The target is a DUF4440 domain-containing protein from a Candidatus Melainabacteria bacterium.

Target sequence: MDTTTVQYEIQVLEDKLVEAELRPDPNFFQTYLDDNAIMVNEGNAAMMKDKVVAAHQPGAGPKFTRVEMFDMQIIDHGTAAVVVCNGEYEMPGKTHKLKFTRTWVKKPEGWRIVSGTVA

Starting nanobody sequence, numbered sequentially along the chain: QVQLQESGGGLVQAGGSLRLSCAASGSISSFNFVDWDRQAPGKQRELVATIFNDGTTNYADSVKGRFTISRDNAKNTVYLQMNSLKPEDTAVYYCNAILRIPGGFVLDYWGQGTQVTVSS

This is the structural model for those sequences.
């Protein structure tokens, strides 16, 4: 089965997201999180873009030594795409395994993450 | 689940000082950053000060030179030293802690707030 243009574009952005988690790189999230993005975790469903960007500033917190996303499915809906994947990340002495969804929407300025969940 | 508890608020005359404390039920050394925010009646909540994991700090212009944020990792506590207080500093002060999760997520913990009232 051939990869669609949307699937290719989103895979490139998802690879950049992984790099942005490792550096860390706040500019990726400043650009690619929509200003109205809803990211749901155990705390609450809220607009958290400013806090995500702040948390990716160099020196803002412990660095991850490894971040991987795998078993990724990218469901092409034309001007939107839904990503479902497993993720694994390491800090010194600790490995975490999580499941993610992310929804990307193509806007005039390009693709933006508009929502996600983590479990 | 981390819980945050503020203390140290109260009534003080203009020009006075207070020290606020934010005690965490878990290790604060893992947080990406801790903020102090404040909210006056009828106003939007505003960021006052931030302390990052590496110890760097940032302040709102309205409090620079008067307020100092600091932390004690052994006591799992973040402090806000407030000097030269003005009536416009009157607000409920909240501590807020942020922990990054990969994938564009953060965990966002809030305390219940402590009242600071500055009389003229």
């Amino acid at each position: 089965m051939d990869t669609t243009t949307v699937q290719y574009e989103i895979q490139v952005l998802e690879d950049k997201l992984v790099e942005a988690e490792l550096r860390p790189d706040p500019n990726f999230f400043q650009t690619y999180l929509d200003d109205n993005a809803i990211m749901v975790n155990e705390g609450n469903a809220a607009m958290m873009k400013d806090k995500v960007v702040a948390a990716h500033q160099p020196g803002a917190g412990p660095k991850f030594t490894r971040v991987e996303m795998f078993d990724m499915q990218i469901i092409d809906h034309g001007t939107a795409a839904v990503v479902v994947c497993n993720g694994e990340y390491e800090m010194p002495g600790k490995t975490h395994k999580l499941k993610f969804t992310r929804t990307w929407v193509k806007k005039p300025e390009g693709w933006r993450i508009v929502s996600g969940t983590v479990a | 689940q981390v819980q945050l508890q503020e203390s140290g608020g109260g009534l003080v005359q203009a020009g006075g000082s207070l020290r606020l404390s934010c005690a965490a039920s878990g290790s604060i050394s893992s947080f990406n950053f801790v903020d102090w925010d404040r909210q006056a009646p009828g106003k939007q909540r505003e960021l006052v000060a931030t302390i990052f994991n590496d110890g760097t700090t940032n302040y709102a212009d309205s409090v620079k030179g008067r307020f100092t944020i600091s932390r004690d990792n052994a006591k799992n506590t973040v402090y806000l030293q407030m000097n030269s207080l003005k009536p416009e500093d009157t607000a409920v002060y909240y501590c807020n802690a942020i922990l990054r999760i990969p994938g564009g997520f953060v965990l966002d913990y809030w305390g219940q707030g402590t009242q600071v009232t500055v009389s003229s």

All structures and binding outcomes here are computed predictions, not measurements.

## Step 1: G104A

In the binder's CDR3, G104 makes a backbone hydrogen bond to target E21. G104A gives a far worse predicted binder than the starting design. The variant has no reliable pose to explain why, and the edit is dropped.

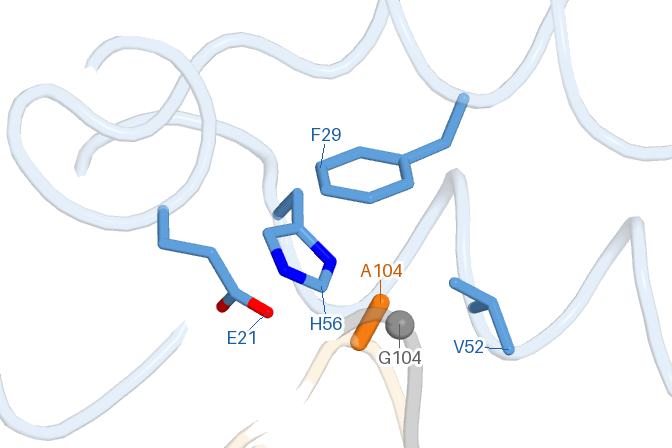
G104A near target E21, F29, V52 and H56, with the old side chain gray, the new one orange and target residues blue. Here and below, any dashes link polar atoms that lie close in one sampled model; the text goes by what most predictions agree on, which may be fewer bonds.

## Step 2: N32K

N32, in CDR1, hydrogen-bonds to the backbone of target A55 and lies against A55, A60 and G61. The predicted change in binding for N32K is a large decrease. The model cannot place the variant with confidence. Lysine may be too long to reproduce the short amide's hydrogen bond, so N32 stays.

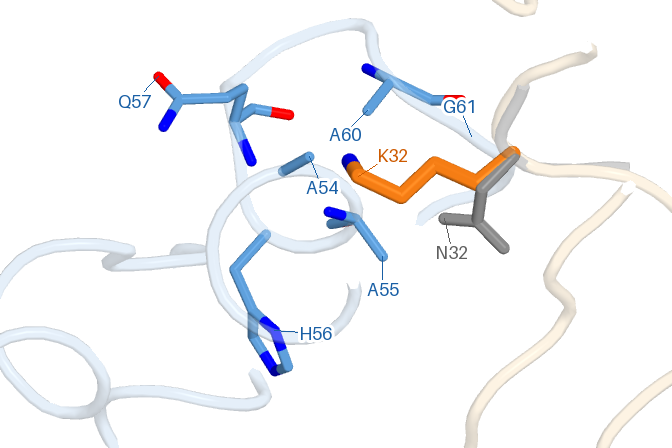
N32K near target A55, A60 and G61, with the variant laid onto the earlier design's pose.

## Step 3: R100N and L107P

In CDR3, R100 forms a salt bridge with target E21, hydrogen-bonds to the E21 backbone and to H56, and touches A55, H56 and F64. L107 rests on target N41. The variant is predicted to perform far worse than the starting design, and no clear pose emerges. Asparagine lacks arginine's reach and charge, while proline restricts the backbone. Either could be responsible, and both are discarded.

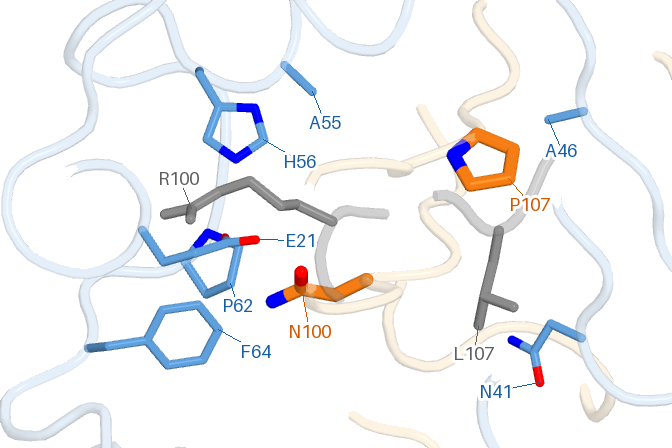
R100N and L107P with target E21, N41, H56 and F64.

## Step 4: P102K and F105Y

The binder's P102 contacts target E21, F64 and Y89, while F105 lies on the target's strands at M39, F100 and G116 to V118. Predicted binding strength seems far lower than for the starting design. The pose is uncertain, but both edits bring polar groups into largely nonpolar surroundings, which may be costly. Neither is kept.

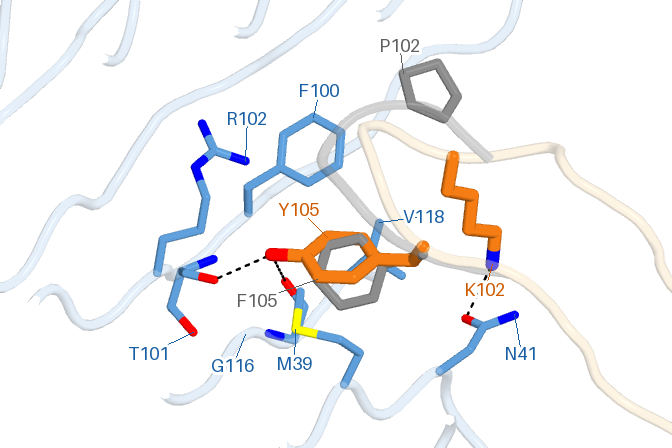
P102K and F105Y with target M39, F100, R102 and V118.

## Step 5: I98V

I98, in CDR3, leans against target K51. With I98V, the binder is expected to grip the target worse. No dependable pose results. Valine is one carbon smaller and may cover the nonpolar stem of the lysine less well, so I98 remains.

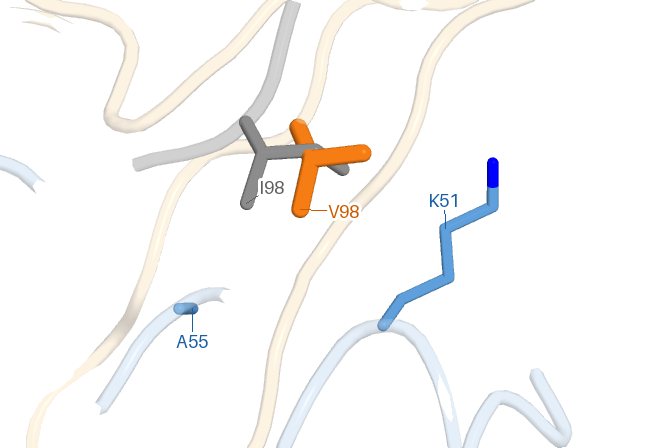
I98V beside target K51 and A55.

## Step 6: F31L and D108E

F31, in CDR1, only grazes target A60, G61 and P62. D108, in CDR3, touches target M48 and forms a salt bridge with K51. In the prediction, the variant looks like a better binder than the starting design, and it becomes the best design so far.

L31 just brushes A60. E108 keeps the salt bridge and now lies against K51 instead of M48, while binder N53 loses a backbone hydrogen bond to A60. The longer acid may meet the lysine more comfortably, though this step cannot separate the edits.

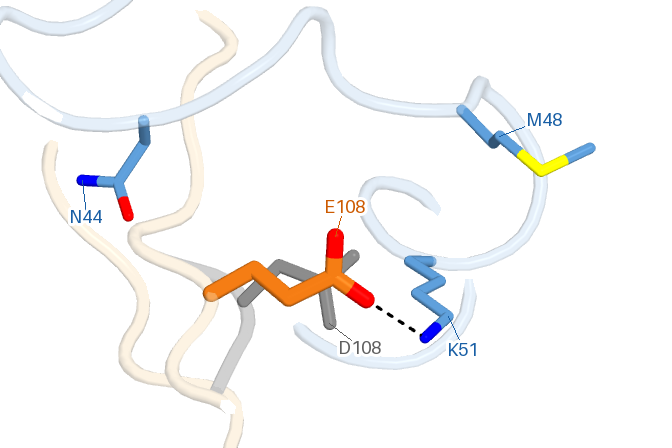
D108E with target N44, M48 and K51.

## Step 7: R100F and E108I

The binder's R100 pairs with target E21, hydrogen-bonds to the backbones of E21 and P62, and touches A55, H56 and F64. E108 pairs with target K51. The edits give a far worse predicted binder, with no trustworthy pose. Nonpolar side chains can form neither salt bridge, which probably explains the loss. Both edits are dropped.

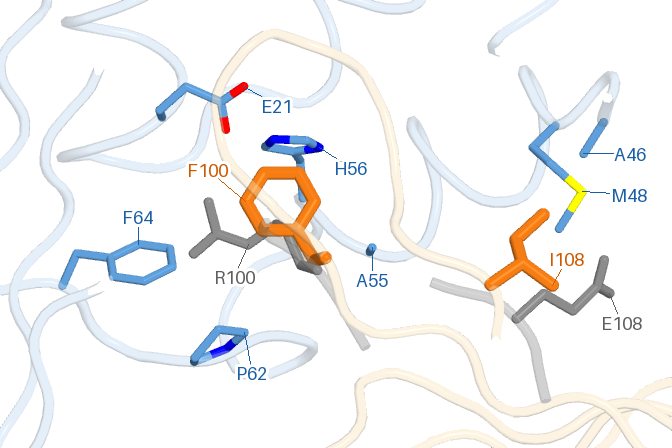
R100F and E108I with target E21, M48, H56 and F64.

## Step 8: D54G and F105W

The binder's D54, in CDR2, touches target G59, and F105 covers the strand patch around target M39 and V118. The computed change in binding is a large decrease, and the variant finds no convincing pose. Tryptophan may be too bulky for the patch, or glycine may loosen CDR2. Neither is carried forward.

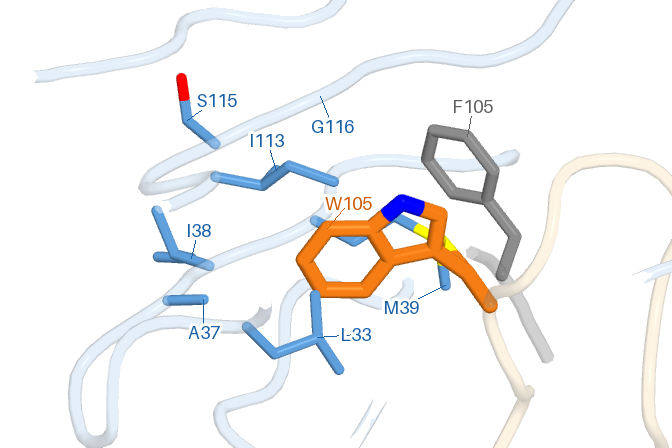
F105W with target L33, M39, S115 and G116.

## Step 9: N32D and R100L

The binder's N32 hydrogen-bonds to the backbone of target A55, and R100 holds target E21. This variant is predicted to perform far worse than the best design so far and is discarded. Its placement is unresolved. Aspartate cannot donate a hydrogen bond as asparagine does, and leucine cannot pair with E21, so either loss may suffice.

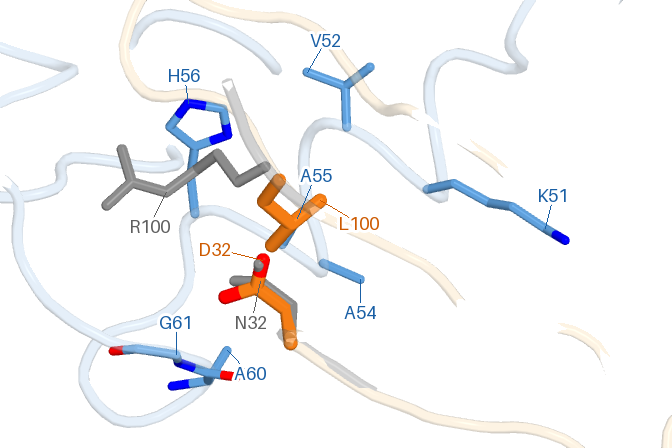
N32D and R100L near target A55, H56 and A60, with the variant laid onto the earlier design's pose.

## Step 10: S30D and G104A

S30, in CDR1, makes only glancing contact with target P62 and M91, and G104 has its backbone hydrogen bond to target E21. Predicted binding strength seems higher than for the best design so far, and both edits are carried forward.

D30 touches M91 and forms a salt bridge with target K94. A104 keeps the bond to E21 and reaches target F29 and L33, plausibly filling a small nonpolar space. Yet G104A alone fared very poorly in step 1. Its effect may depend on the surrounding sequence, and neither edit can take sole credit.

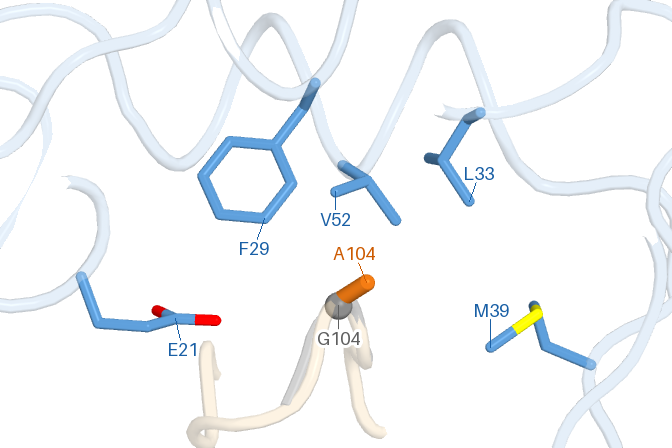
G104A with target E21, F29 and L33.

## Step 11: D54N and V106M

The binder's D54 shares a backbone hydrogen bond with target G59, and V106, in CDR3, sits against target M48, K51 and V52. With these edits, the binder is modelled to grip the target worse, so neither stays.

N54 preserves the G59 contacts. M106 loses M48, and binder I101 comes away from target Y89 and V118. The longer methionine may shift CDR3, although the lost charge at position 54 could also matter.

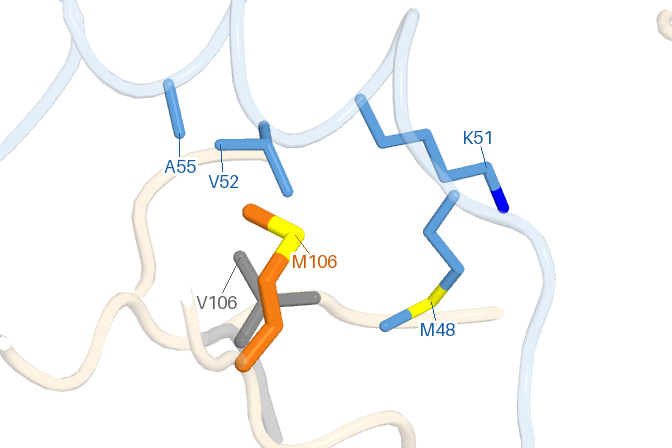
V106M with target M48, K51 and V52.

## Step 12: I98G and G103N

The binder's I98 rests on target K51, and G103 makes a backbone hydrogen bond to target E21. The variant looks like a far worse binder in the prediction and is set aside.

G98 makes no lasting contact. N103 leaves E21 for target F100, R102 and V118, hydrogen-bonding to R102 and the T117 backbone. Binder N32 loses target A60, and F33 loses A54 and A55. The new bonds apparently cannot repay the disruption of the original fit.

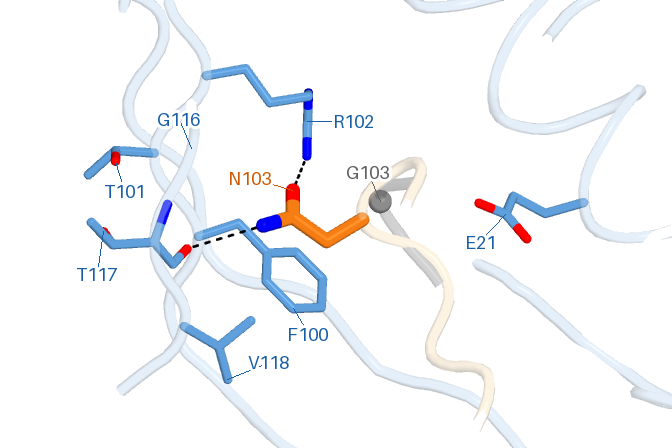
G103N with target E21, F100, R102, T117 and V118.

## Step 13: F33Y

F33, in CDR1, lies against the target helix at K51, A54 and A55. F33Y gives a worse predicted binder and is not kept.

Y33 retains only a faint contact with K51. Binder N96 and I98 also lose K51, and F52 loses target A60, while V106 gains target M47. In this sequence, the added hydroxyl seems to unsettle the group around K51.

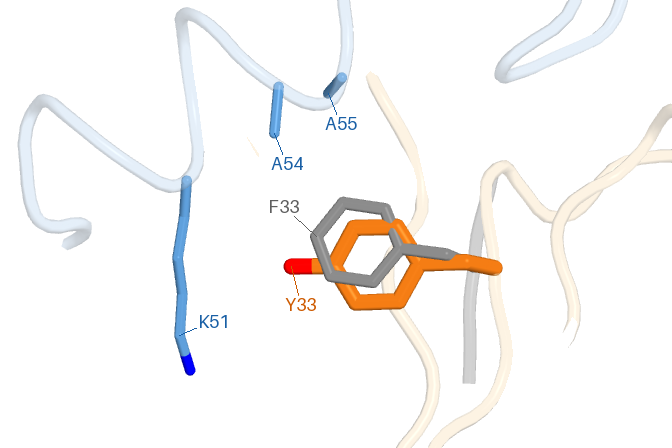
F33Y with target K51, A54 and A55.

## Step 14: L31F

The binder's L31 only skims target A60 and P62, and L31F restores the starting residue. The predicted change in binding is an increase, making this the best design so far.

F31 touches the same residues just as lightly, and binder L107 loses target N41, so the contacts do not explain the gain. The result does suggest that D108E was the helpful edit in step 6.

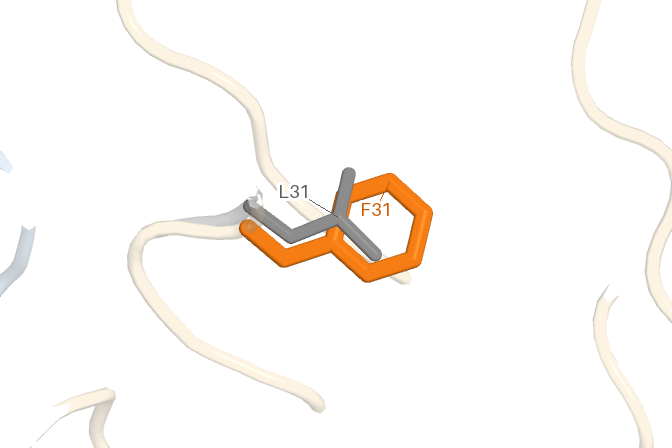
L31F, with no target residue close enough to be drawn.

## Step 15: D30S and F33Y

The binder's D30 now only brushes target P62, without its earlier salt bridge, and F33 touches target K51, A54 and A55. The variant is predicted to perform on par with the best design so far, which stays unchanged.

S30 also brushes P62, and Y33 keeps A54 and A55 but loses K51. Binder N32 gains a hydrogen bond to the backbone of target G61, and N53 gains contact with A60. These gains may offset the loss, so the cost of tyrosine seems to depend on its neighbours.

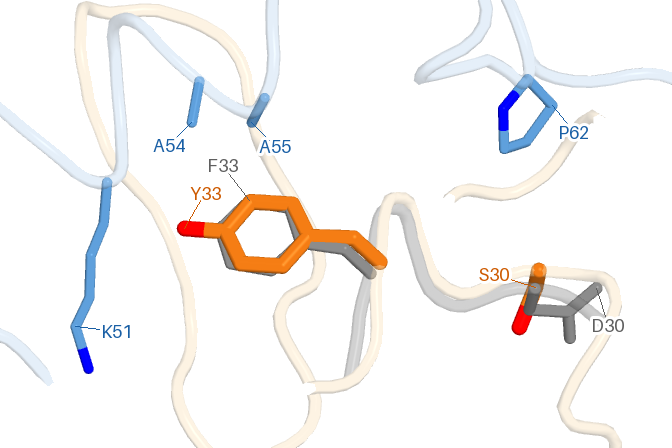
D30S and F33Y with target K51, A54, A55 and P62.

## Step 16: N32G and P102N

The binder's N32 holds the backbone of target A55, and P102 nestles against target E21, F64, V67 and Y89. Predicted binding strength seems lower than for the best design so far, and both edits are dropped.

G32 loses the hydrogen bond and only grazes target A60 to P62. N102 moves to target M39 and V118. Binder N53 and G103 gain backbone bonds, but I101, A104 and F105 each lose a contact. Removing proline may let CDR3 rearrange, though the missing amide at position 32 could matter as much.

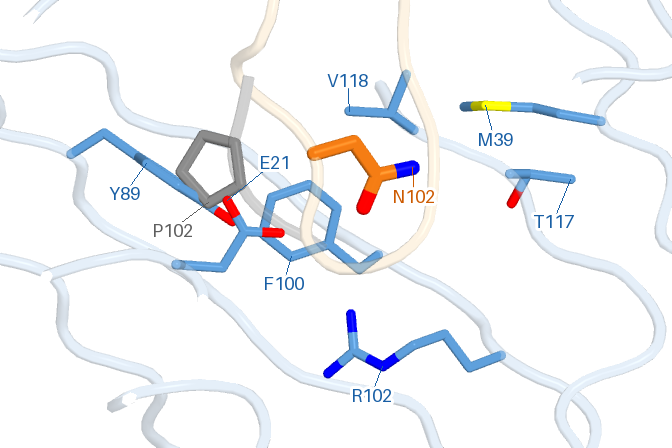
P102N with target E21, M39, Y89 and V118.

## What the target wants

The best design overall comes from step 14 and carries S30D, G104A and D108E. It is predicted to bind far better than the starting design, with moderate confidence in its modelled interface.

Final sequence: QVQLQESGGGLVQAGGSLRLSCAASGSISDFNFVDWDRQAPGKQRELVATIFNDGTTNYADSVKGRFTISRDNAKNTVYLQMNSLKPEDTAVYYCNAILRIPGAFVLEYWGQGTQVTVSS

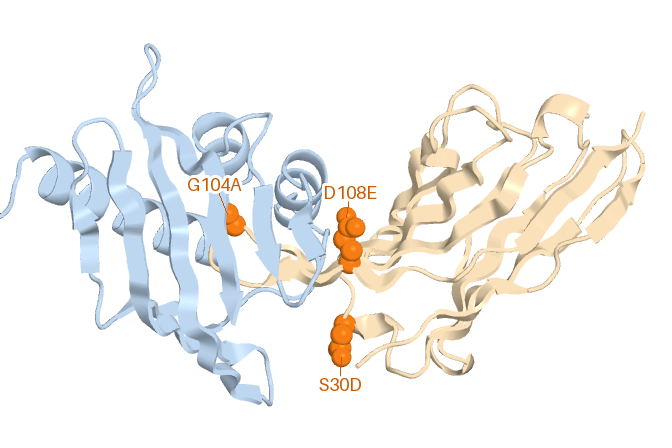
The final complex, with the target pale blue, the binder pale orange and side chains that differ from the start as orange spheres.

The predictions favor a binder that engages two charged target residues. E21 takes a salt bridge from binder R100 and backbone hydrogen bonds from G103 and A104. K51 takes a salt bridge from binder E108, a hydrogen bond from N96 and nonpolar cover from F33, I98 and V106.

Around these anchors, they favor closely fitted side chains on the binder: an amide at 32 for the backbone of target A55, proline at 102 against target F64 and Y89, and phenylalanine at 105 on the strands. Alanine at 104 suits target F29 and L33, though only in the later sequence. Phenylalanine is preferred to leucine at 31 despite little contact.

The predictions argue against shrinking binder I98, replacing N32 or R100, or adding bulk or polarity at 102, 103 and 105. Much of this evidence comes from paired edits, so it is firmest for N32 and I98, which were also changed alone.